The starting design is a 66-residue minibinder with three helices, modelled against a putative pre-16S rRNA nuclease from the Bacteroidota/Chlorobiota group.

Target sequence (possibly one domain of the protein): MVLPLALVDARPRIAAVDVGRRRIGVAVTDPLRLFARAVGTFPAPVALAELRKIHEADGIETVVVGWPLTPEGTEGEAVARTKPFISRIRKALPGVEVQVQDERFSTKRAQQALIAHGVGRKKRRKAQGQVDAAAAAVILQDWLADQGEG

Starting design: DDDDQYLIAVIVFVLAFEKYLKDGNYKIAERYVKAVFKYMKDRNFPKKYRKKFKKEFRKLLKKFRN

Predicted structure:
């Protein structure tokens, strides 16, 4: 018996979040876990709803949460803000694994890459949500690399 | 906007490739780049974004070849 290719090749997604002060950047893998794709940036309740939507449609195995250590490698205000959101993810997605990923340079790398590739300051302000979602995608792609996925 | 999604994807591809090279994961880097080119063709990325990735890929190869 030959199974449909989509059923054999499809895997539950890996999602990632970048917890900001006011907004959550969200990214998700393709069905084969080759690439991280930016979903968007949302207020926290909407980000949780987006994660539930992805989980209901495609399944989520793991949510990777950016771990925003200070440049010195210590836990500061950003980590303190991130911890409660992890609890909210666990409640919203029971049974889904939550892991953290050191993101100290991911947001900076995403912003610097956008600048290097010709996205001007004015365009970046208008597309701040896309920049934050790109940071989440970088976190997720780094996690995929660390797992040997690819 | 469709252009934004392709640009962001290419930027993520470039950053991931750079990380694999920086970490010395050259075998994984090679597989990744092959997968990226196939993905962009399969998803009909506009030619300008495929060229953009190719240019950045070549720059990074020069940077990390030694």
């Amino acid at each position: 018996m030959v199974l449909p290719l989509a059923l054999v090749d499809a895997r539950p997604r890996i999602a990632a979040v970048d917890v900001g002060r006011r907004r959550i950047g969200v990214a998700v893998t393709d069905p084969l876990r080759l690439f991280a794709r930016a979903v968007g940036t949302f207020p926290a309740p909407v980000a949780l709803a987006e994660l539930r939507k992805i989980h209901e449609a495609d399944g989520i195995e793991t949510v990777v949460v950016g771990w925003p250590l200070t440049p010195e490698g210590t836990e500061g205000e950003a980590v303190a803000r991130t911890k409660p959101f992890i609890s909210r993810i666990r409640k919203a997605l029971p049974g889904v694994e939550v892991q953290v990923q050191d993101e100290r340079f991911s947001t900076k790398r995403a912003q610097q890459a956008l600048i290097a590739h010709g996205v001007g300051r004015k365009k970046r302000r208008k597309a701040q949500g896309q920049v934050d979602a790109a940071a989440a995608a970088v976190i997720l792609q780094d996690w995929l690399a660390d797992q040997g996925e690819g | 906007d469709d252009d934004d999604q392709y640009l962001i994807a290419v930027i993520v591809f470039v950053l991931a490739f750079e990380k694999y090279l920086k970490d010395g994961n050259y075998k994984i880097a090679e597989r990744y780049v092959k997968a990226v080119f196939k993905y962009m063709k399969d998803r009909n990325f506009p030619k300008k974004y495929r060229k953009k990735f190719k240019k950045e890929f070549r720059k990074l190869l020069k940077k990390f070849r030694n």

The binder's first helix lies along the target's helical surface, from around H117 and V119 to the acidic pair D142 and D146. Its second helix covers the target's loop residue F35, and its third reaches H117. All structures and changes in binding described here are a computational model's predictions, not observations. Each round makes one replacement in the baseline, the best design so far.

## Round 1: V14G

The binder's V14, in the first helix, has no lasting contact with the target. With V14G, the design scores level with the baseline, which stays. Glycine makes no contact either, so there is apparently little to lose at the interface in this design.

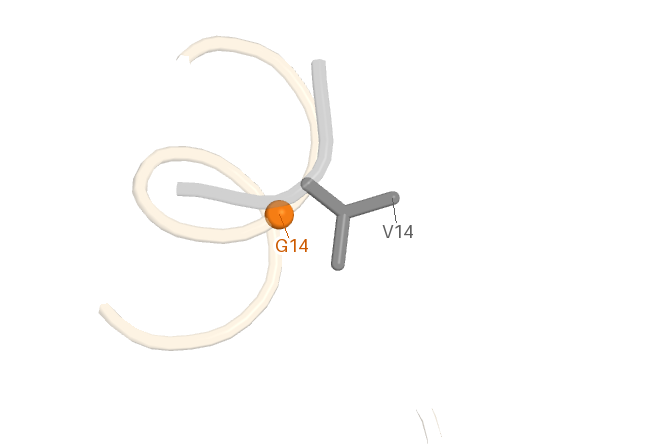
V14G, with no target residue near enough to draw; in the close-ups, the old side chain is gray, the new one orange and target residues blue. In every panel, a dashed line is a polar contact in that particular model; a bond that most other predictions lack is treated as absent in the text.

## Round 2: D4Y

D4Y replaces an aspartate near the binder's N-terminus that only grazes the target's K123 and Q130. The predicted effect is neutral, and D4 stays. The tyrosine reaches the target's V119, K123 and A127, but covering more surface at this edge seems to add little.

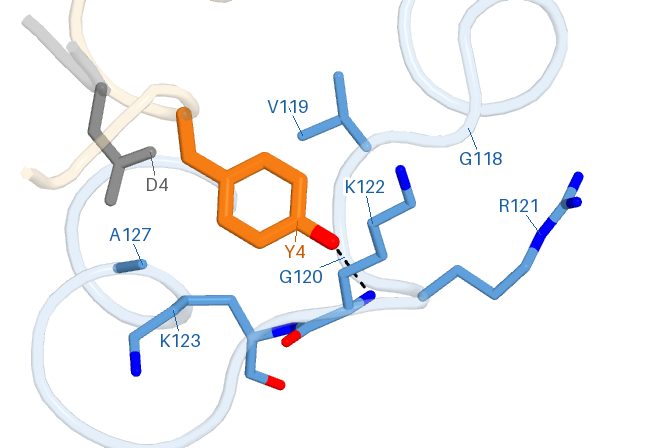
D4Y, with target residues G118 to K123 and A127.

## Round 3: I11A

The binder's I11, midway along the first helix, rests against the target's A113, L114 and H117. I11A is a better predicted binder and becomes the baseline. Alanine keeps L114 and H117, while the binder's I8 trades the target's Q130 for L114 and V119, and its D4 meets K123. The smaller side chain probably lets the helix settle more snugly into this hydrophobic patch.

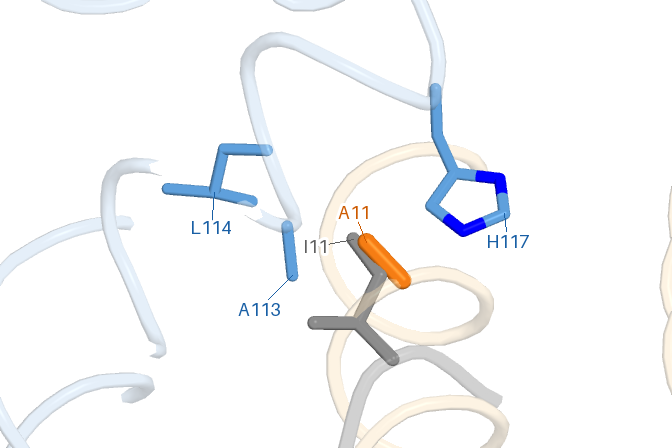
I11A, with the target's A113, L114 and H117.

## Round 4: V14G

V14G is tried again, on a baseline where the binder's V14 touches the target's H117. The design comes out behind in the prediction, so valine is kept. Glycine loses that contact, and the binder's I8, V12 and L15 part from the target's V119, A134 and V138, respectively, though some other contacts form. Valine presumably matters now because it has joined the interface.

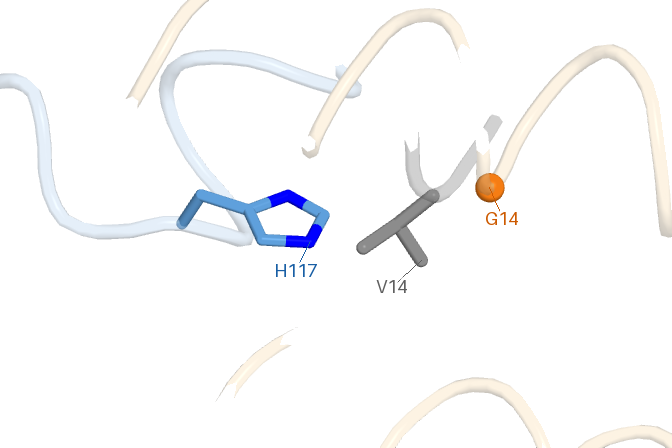
V14G, with the target's H117.

## Round 5: Y32F

In the binder's second helix, Y32 contacts the target's F35 and Q141. Y32F removes its hydroxyl, is superior by the score, and is carried forward. The ring stays against F35 but leaves Q141, and the binder's Y20 gains a hydrogen bond to the backbone of the target's L34. A plain aromatic ring may suit this spot because it avoids burying a polar group.

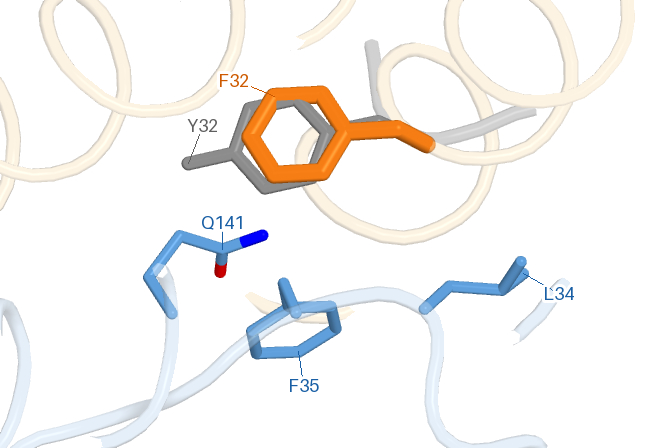
Y32F, with the target's L34, F35 and Q141.

## Round 6: A35H

A35H changes a second-helix alanine that sits against the target's L34 and F35. The predicted effect is strongly negative, and the baseline stands. Histidine keeps both contacts and hydrogen-bonds to the backbone of the target's G150. However, the binder's I8 and V12 lose the target's V119 and V138, and its K19 loses a salt bridge to D146. The bulkier residue likely shifts the whole binder.

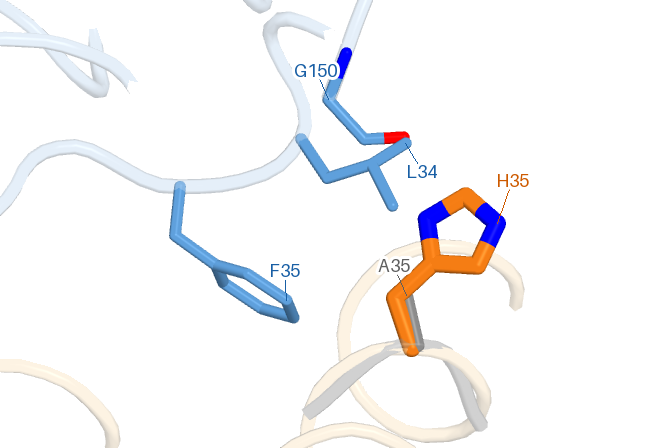
A35H, with the target's L34, F35 and G150 and the old binder laid onto the new pose.

## Round 7: Q5L

The binder's Q5, early in the first helix, just brushes the target's Q130. Q5L scores far below the baseline and is dropped. The model cannot place this variant reliably, so its contacts are unknown, and glutamine's faint contact does not explain the result.

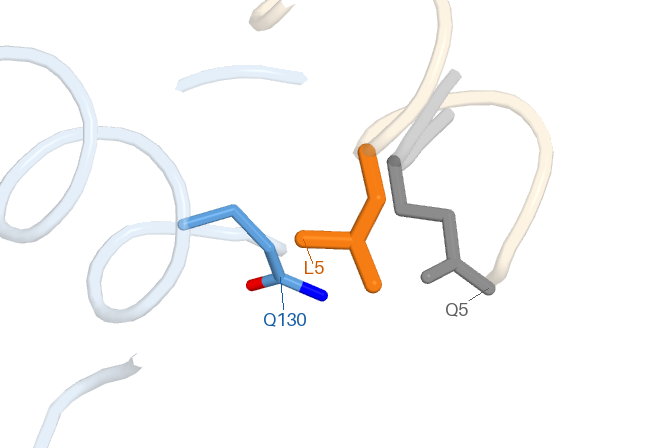
Q5L, with the target's Q130.

## Round 8: K19R

The binder's K19, late in the first helix, touches the target's D142 and A145 and forms a salt bridge with D146. K19R comes out ahead in the prediction and is adopted, making the baseline I11A/Y32F/K19R. Arginine keeps A145 and pairs with both aspartates. Its broad guanidinium group is probably better able to span two carboxylates than lysine's single amine.

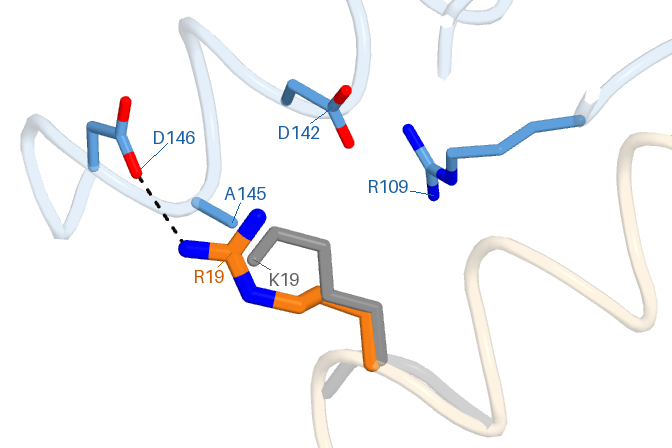
K19R, with the target's R109, D142, A145 and D146.

## Round 9: Y20F

Y20F removes the hydroxyl from the binder's Y20, which hydrogen-bonds to the target's Q141 and the backbone of L34. The result is a poorer predicted binder, so tyrosine remains. Phenylalanine only skims the target's L34, Q141 and E149. Unlike the hydroxyl at binder position 32, this one appears to earn its place through its polar partners.

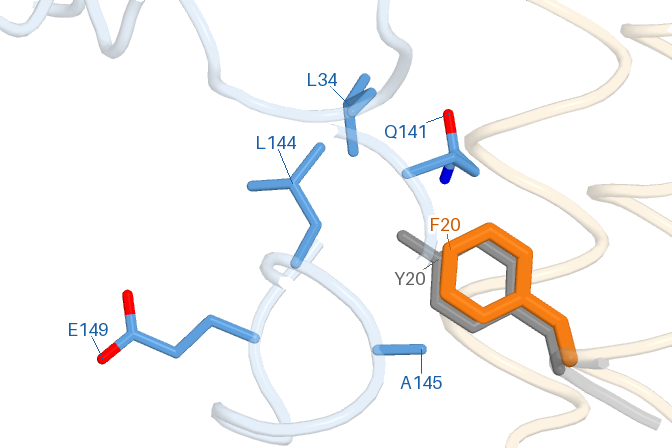
Y20F, with the target's L34, Q141, L144, A145 and E149.

## Round 10: L7E

The binder's L7, in the first helix, leans on the target's V119. L7E is inferior by the score and is not kept. Glutamate still touches V119 and adds a salt bridge to the target's K123, but the binder's I8 loses V119. An exposed ion pair may be poor compensation for weaker hydrophobic packing.

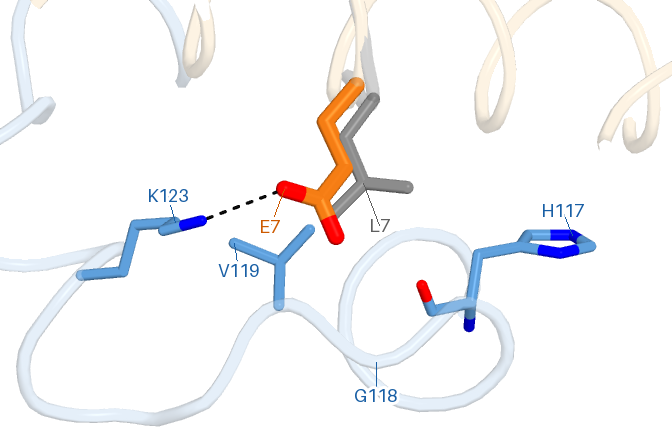
L7E, with the target's H117, G118, V119 and K123.

## Round 11: A35H

A35H is repeated on the present baseline, where the binder's A35 contacts only the target's F35. It scores below the baseline, and alanine stays. Histidine touches the target's L32, L34 and F35, with no contacts lost elsewhere. The contacts alone do not explain this, though both attempts are consistent with a site too tight or too nonpolar for histidine.

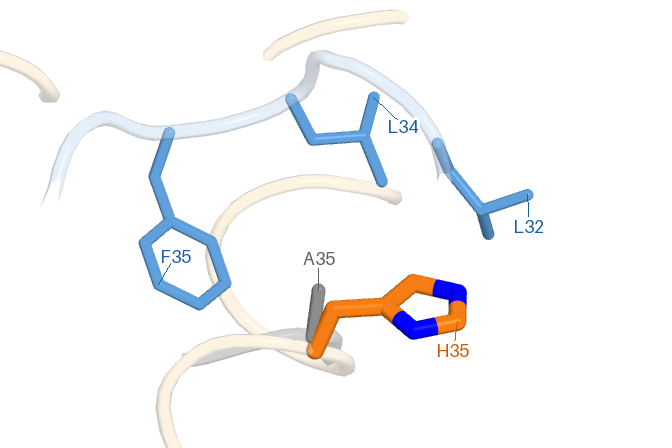
A35H, with the target's L32, L34 and F35.

## Round 12: R19L

The binder's R19 bridges the target's D142 and D146 and touches A145. R19L comes out behind in the prediction, leaving arginine in place. Leucine reaches only the target's Q141. Losing both salt bridges is the likely cost, which fits an acidic patch that favors a long, positive side chain.

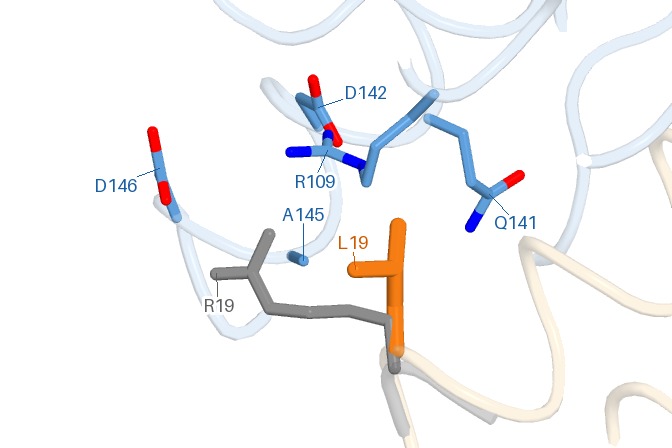
R19L, with the target's R109, Q141, D142, A145 and D146.

## Round 13: E18D

E18D shortens a glutamate in the binder's first helix that has no consistent partner on the target. It makes no real difference to the score, and the baseline is unchanged. Aspartate also stays clear of the target and keeps the same charge, which probably explains the tie.

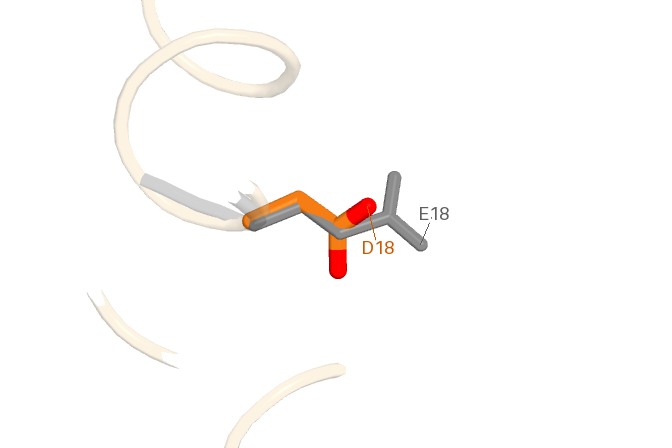
E18D, with no target residue near enough to draw.

## Round 14: E56Y

In the binder's third helix, E56 lies against the target's H117. E56Y is about as good a predicted binder as the baseline and is not adopted. Tyrosine keeps the H117 contact while the binder's K52 loses it, so any benefit from the ring may be cancelled out.

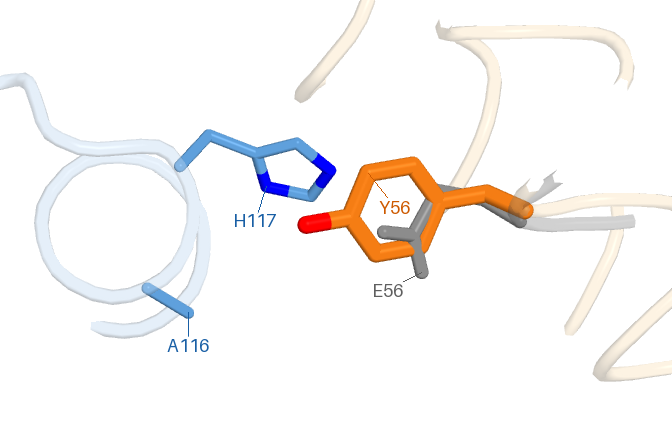
E56Y, with the target's A116 and H117.

## Round 15: F32W

F32W enlarges the binder's F32, which rests on the target's F35. The variant is far inferior by the score, and phenylalanine is retained. Tryptophan touches the target's F35 and G150, but first-helix contacts rearrange: the binder's D4 loses its salt bridge to K123, A11 leaves H117 and V12 leaves A134. Taken with the tyrosine result, this suggests room for a phenyl ring and little more.

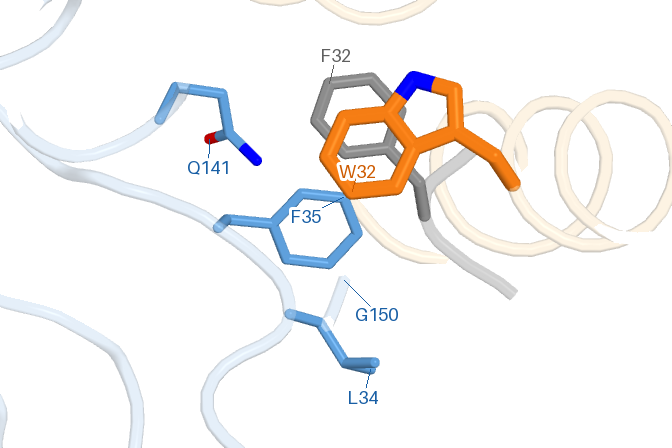
F32W, with the target's L34, F35, Q141 and G150.

## Round 16: A11L

The binder's A11 sits against the target's L114 and H117. With A11L, the predicted effect is strongly negative, so alanine remains. Leucine touches the same two residues, but the binder's I8, V14 and L15 lose the target's V119, H117 and V138, respectively. Like the original isoleucine, it probably props the helix away from the surface.

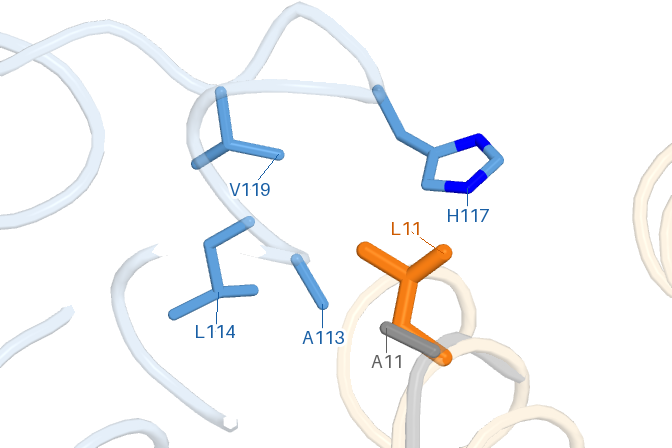
A11L, with the target's A113, L114, H117 and V119.

## Round 17: V12I

V12I adds a carbon to the binder's V12, a first-helix residue touching the target's A134. The two designs come out even in the prediction, and valine stays. Isoleucine contacts the target's V138 as well as A134, suggesting spare room that there is little gain in filling.

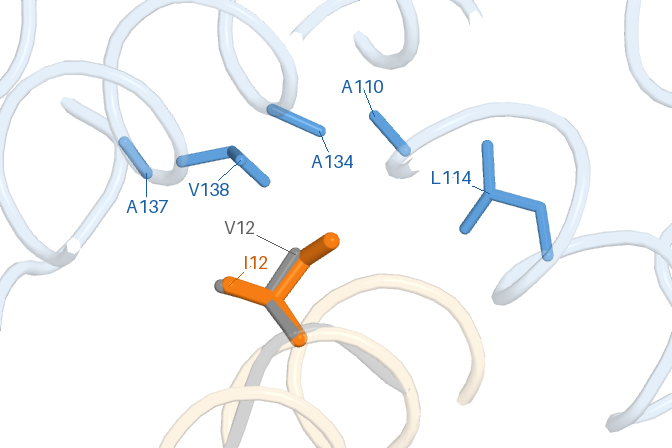
V12I, with the target's A110, L114, A134, A137 and V138.

## Round 18: R31D

The binder's R31, in the second helix, lies along the target's L34. R31D is a poorer predicted binder and is set aside. Aspartate still touches L34, so the contacts offer no clear reason. A shorter side chain may cover the leucine less well, or a negative charge may be unwelcome near the target's acidic C-terminal end.

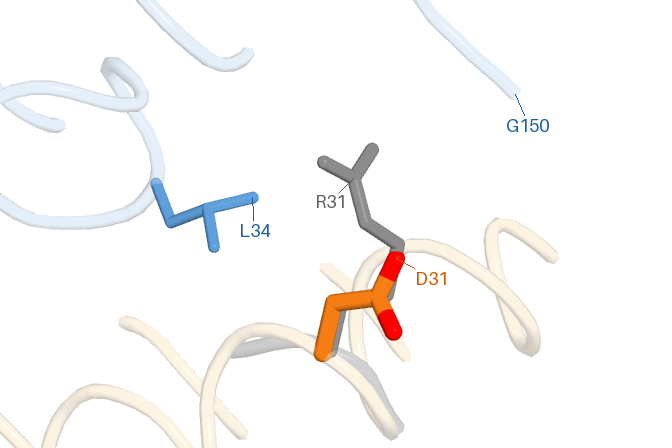
R31D, with the target's L34 and G150.

## Round 19: L7Y

L7Y puts an aromatic ring in place of the binder's L7, which contacts the target's V119. It scores far below the baseline, so leucine is kept. Tyrosine touches the target's V119 and K123, and the binder's I8 loses V119 while picking up A134. As with glutamate here, the replacement seems to disturb the way L7 and I8 hold V119 together.

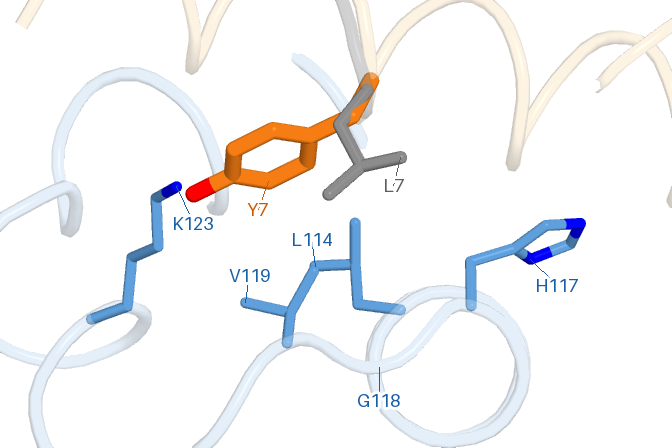
L7Y, with the target's L114, H117, G118, V119 and K123.

## The final design and what the target favors

The best design overall is I11A/Y32F/K19R. It is a far better predicted binder than the starting design, and its interface is modelled with confidence.

Final design: DDDDQYLIAVAVFVLAFERYLKDGNYKIAERFVKAVFKYMKDRNFPKKYRKKFKKEFRKLLKKFRN

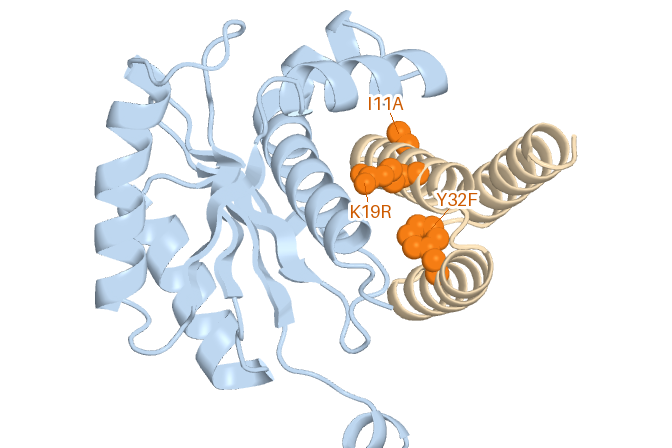
The final complex, with the target in pale blue, the binder in pale orange and the side chains that differ from the start as orange spheres.

The predictions favor a first helix that fits closely against the target's L114, H117 and V119. That calls for a small residue, alanine, at binder position 11, with aliphatic neighbors: L7, I8 and, once A11 is present, V14. Either valine or isoleucine serves at position 12. Further along, the favored residues are polar: arginine at 19 to pair with the target's D142 and D146, and tyrosine at 20 to hydrogen-bond with its Q141 and L34 backbone.

Around the target's L34 and F35, the model prefers phenylalanine at binder position 32, alanine over histidine at 35, and arginine over aspartate at 31. The binder's F13, V36 and Y39 also surround F35, but were not varied. The replacements tried at binder positions 4, 18 and 56 make little predicted difference.

The main thing to avoid is extra bulk at binder positions 7, 11, 32 and 35, where added contacts often come at the expense of others. The predictions also disfavor glutamate at 7, removing the charge at 19 or the hydroxyl at 20, and, for reasons that are unclear, leucine at 5.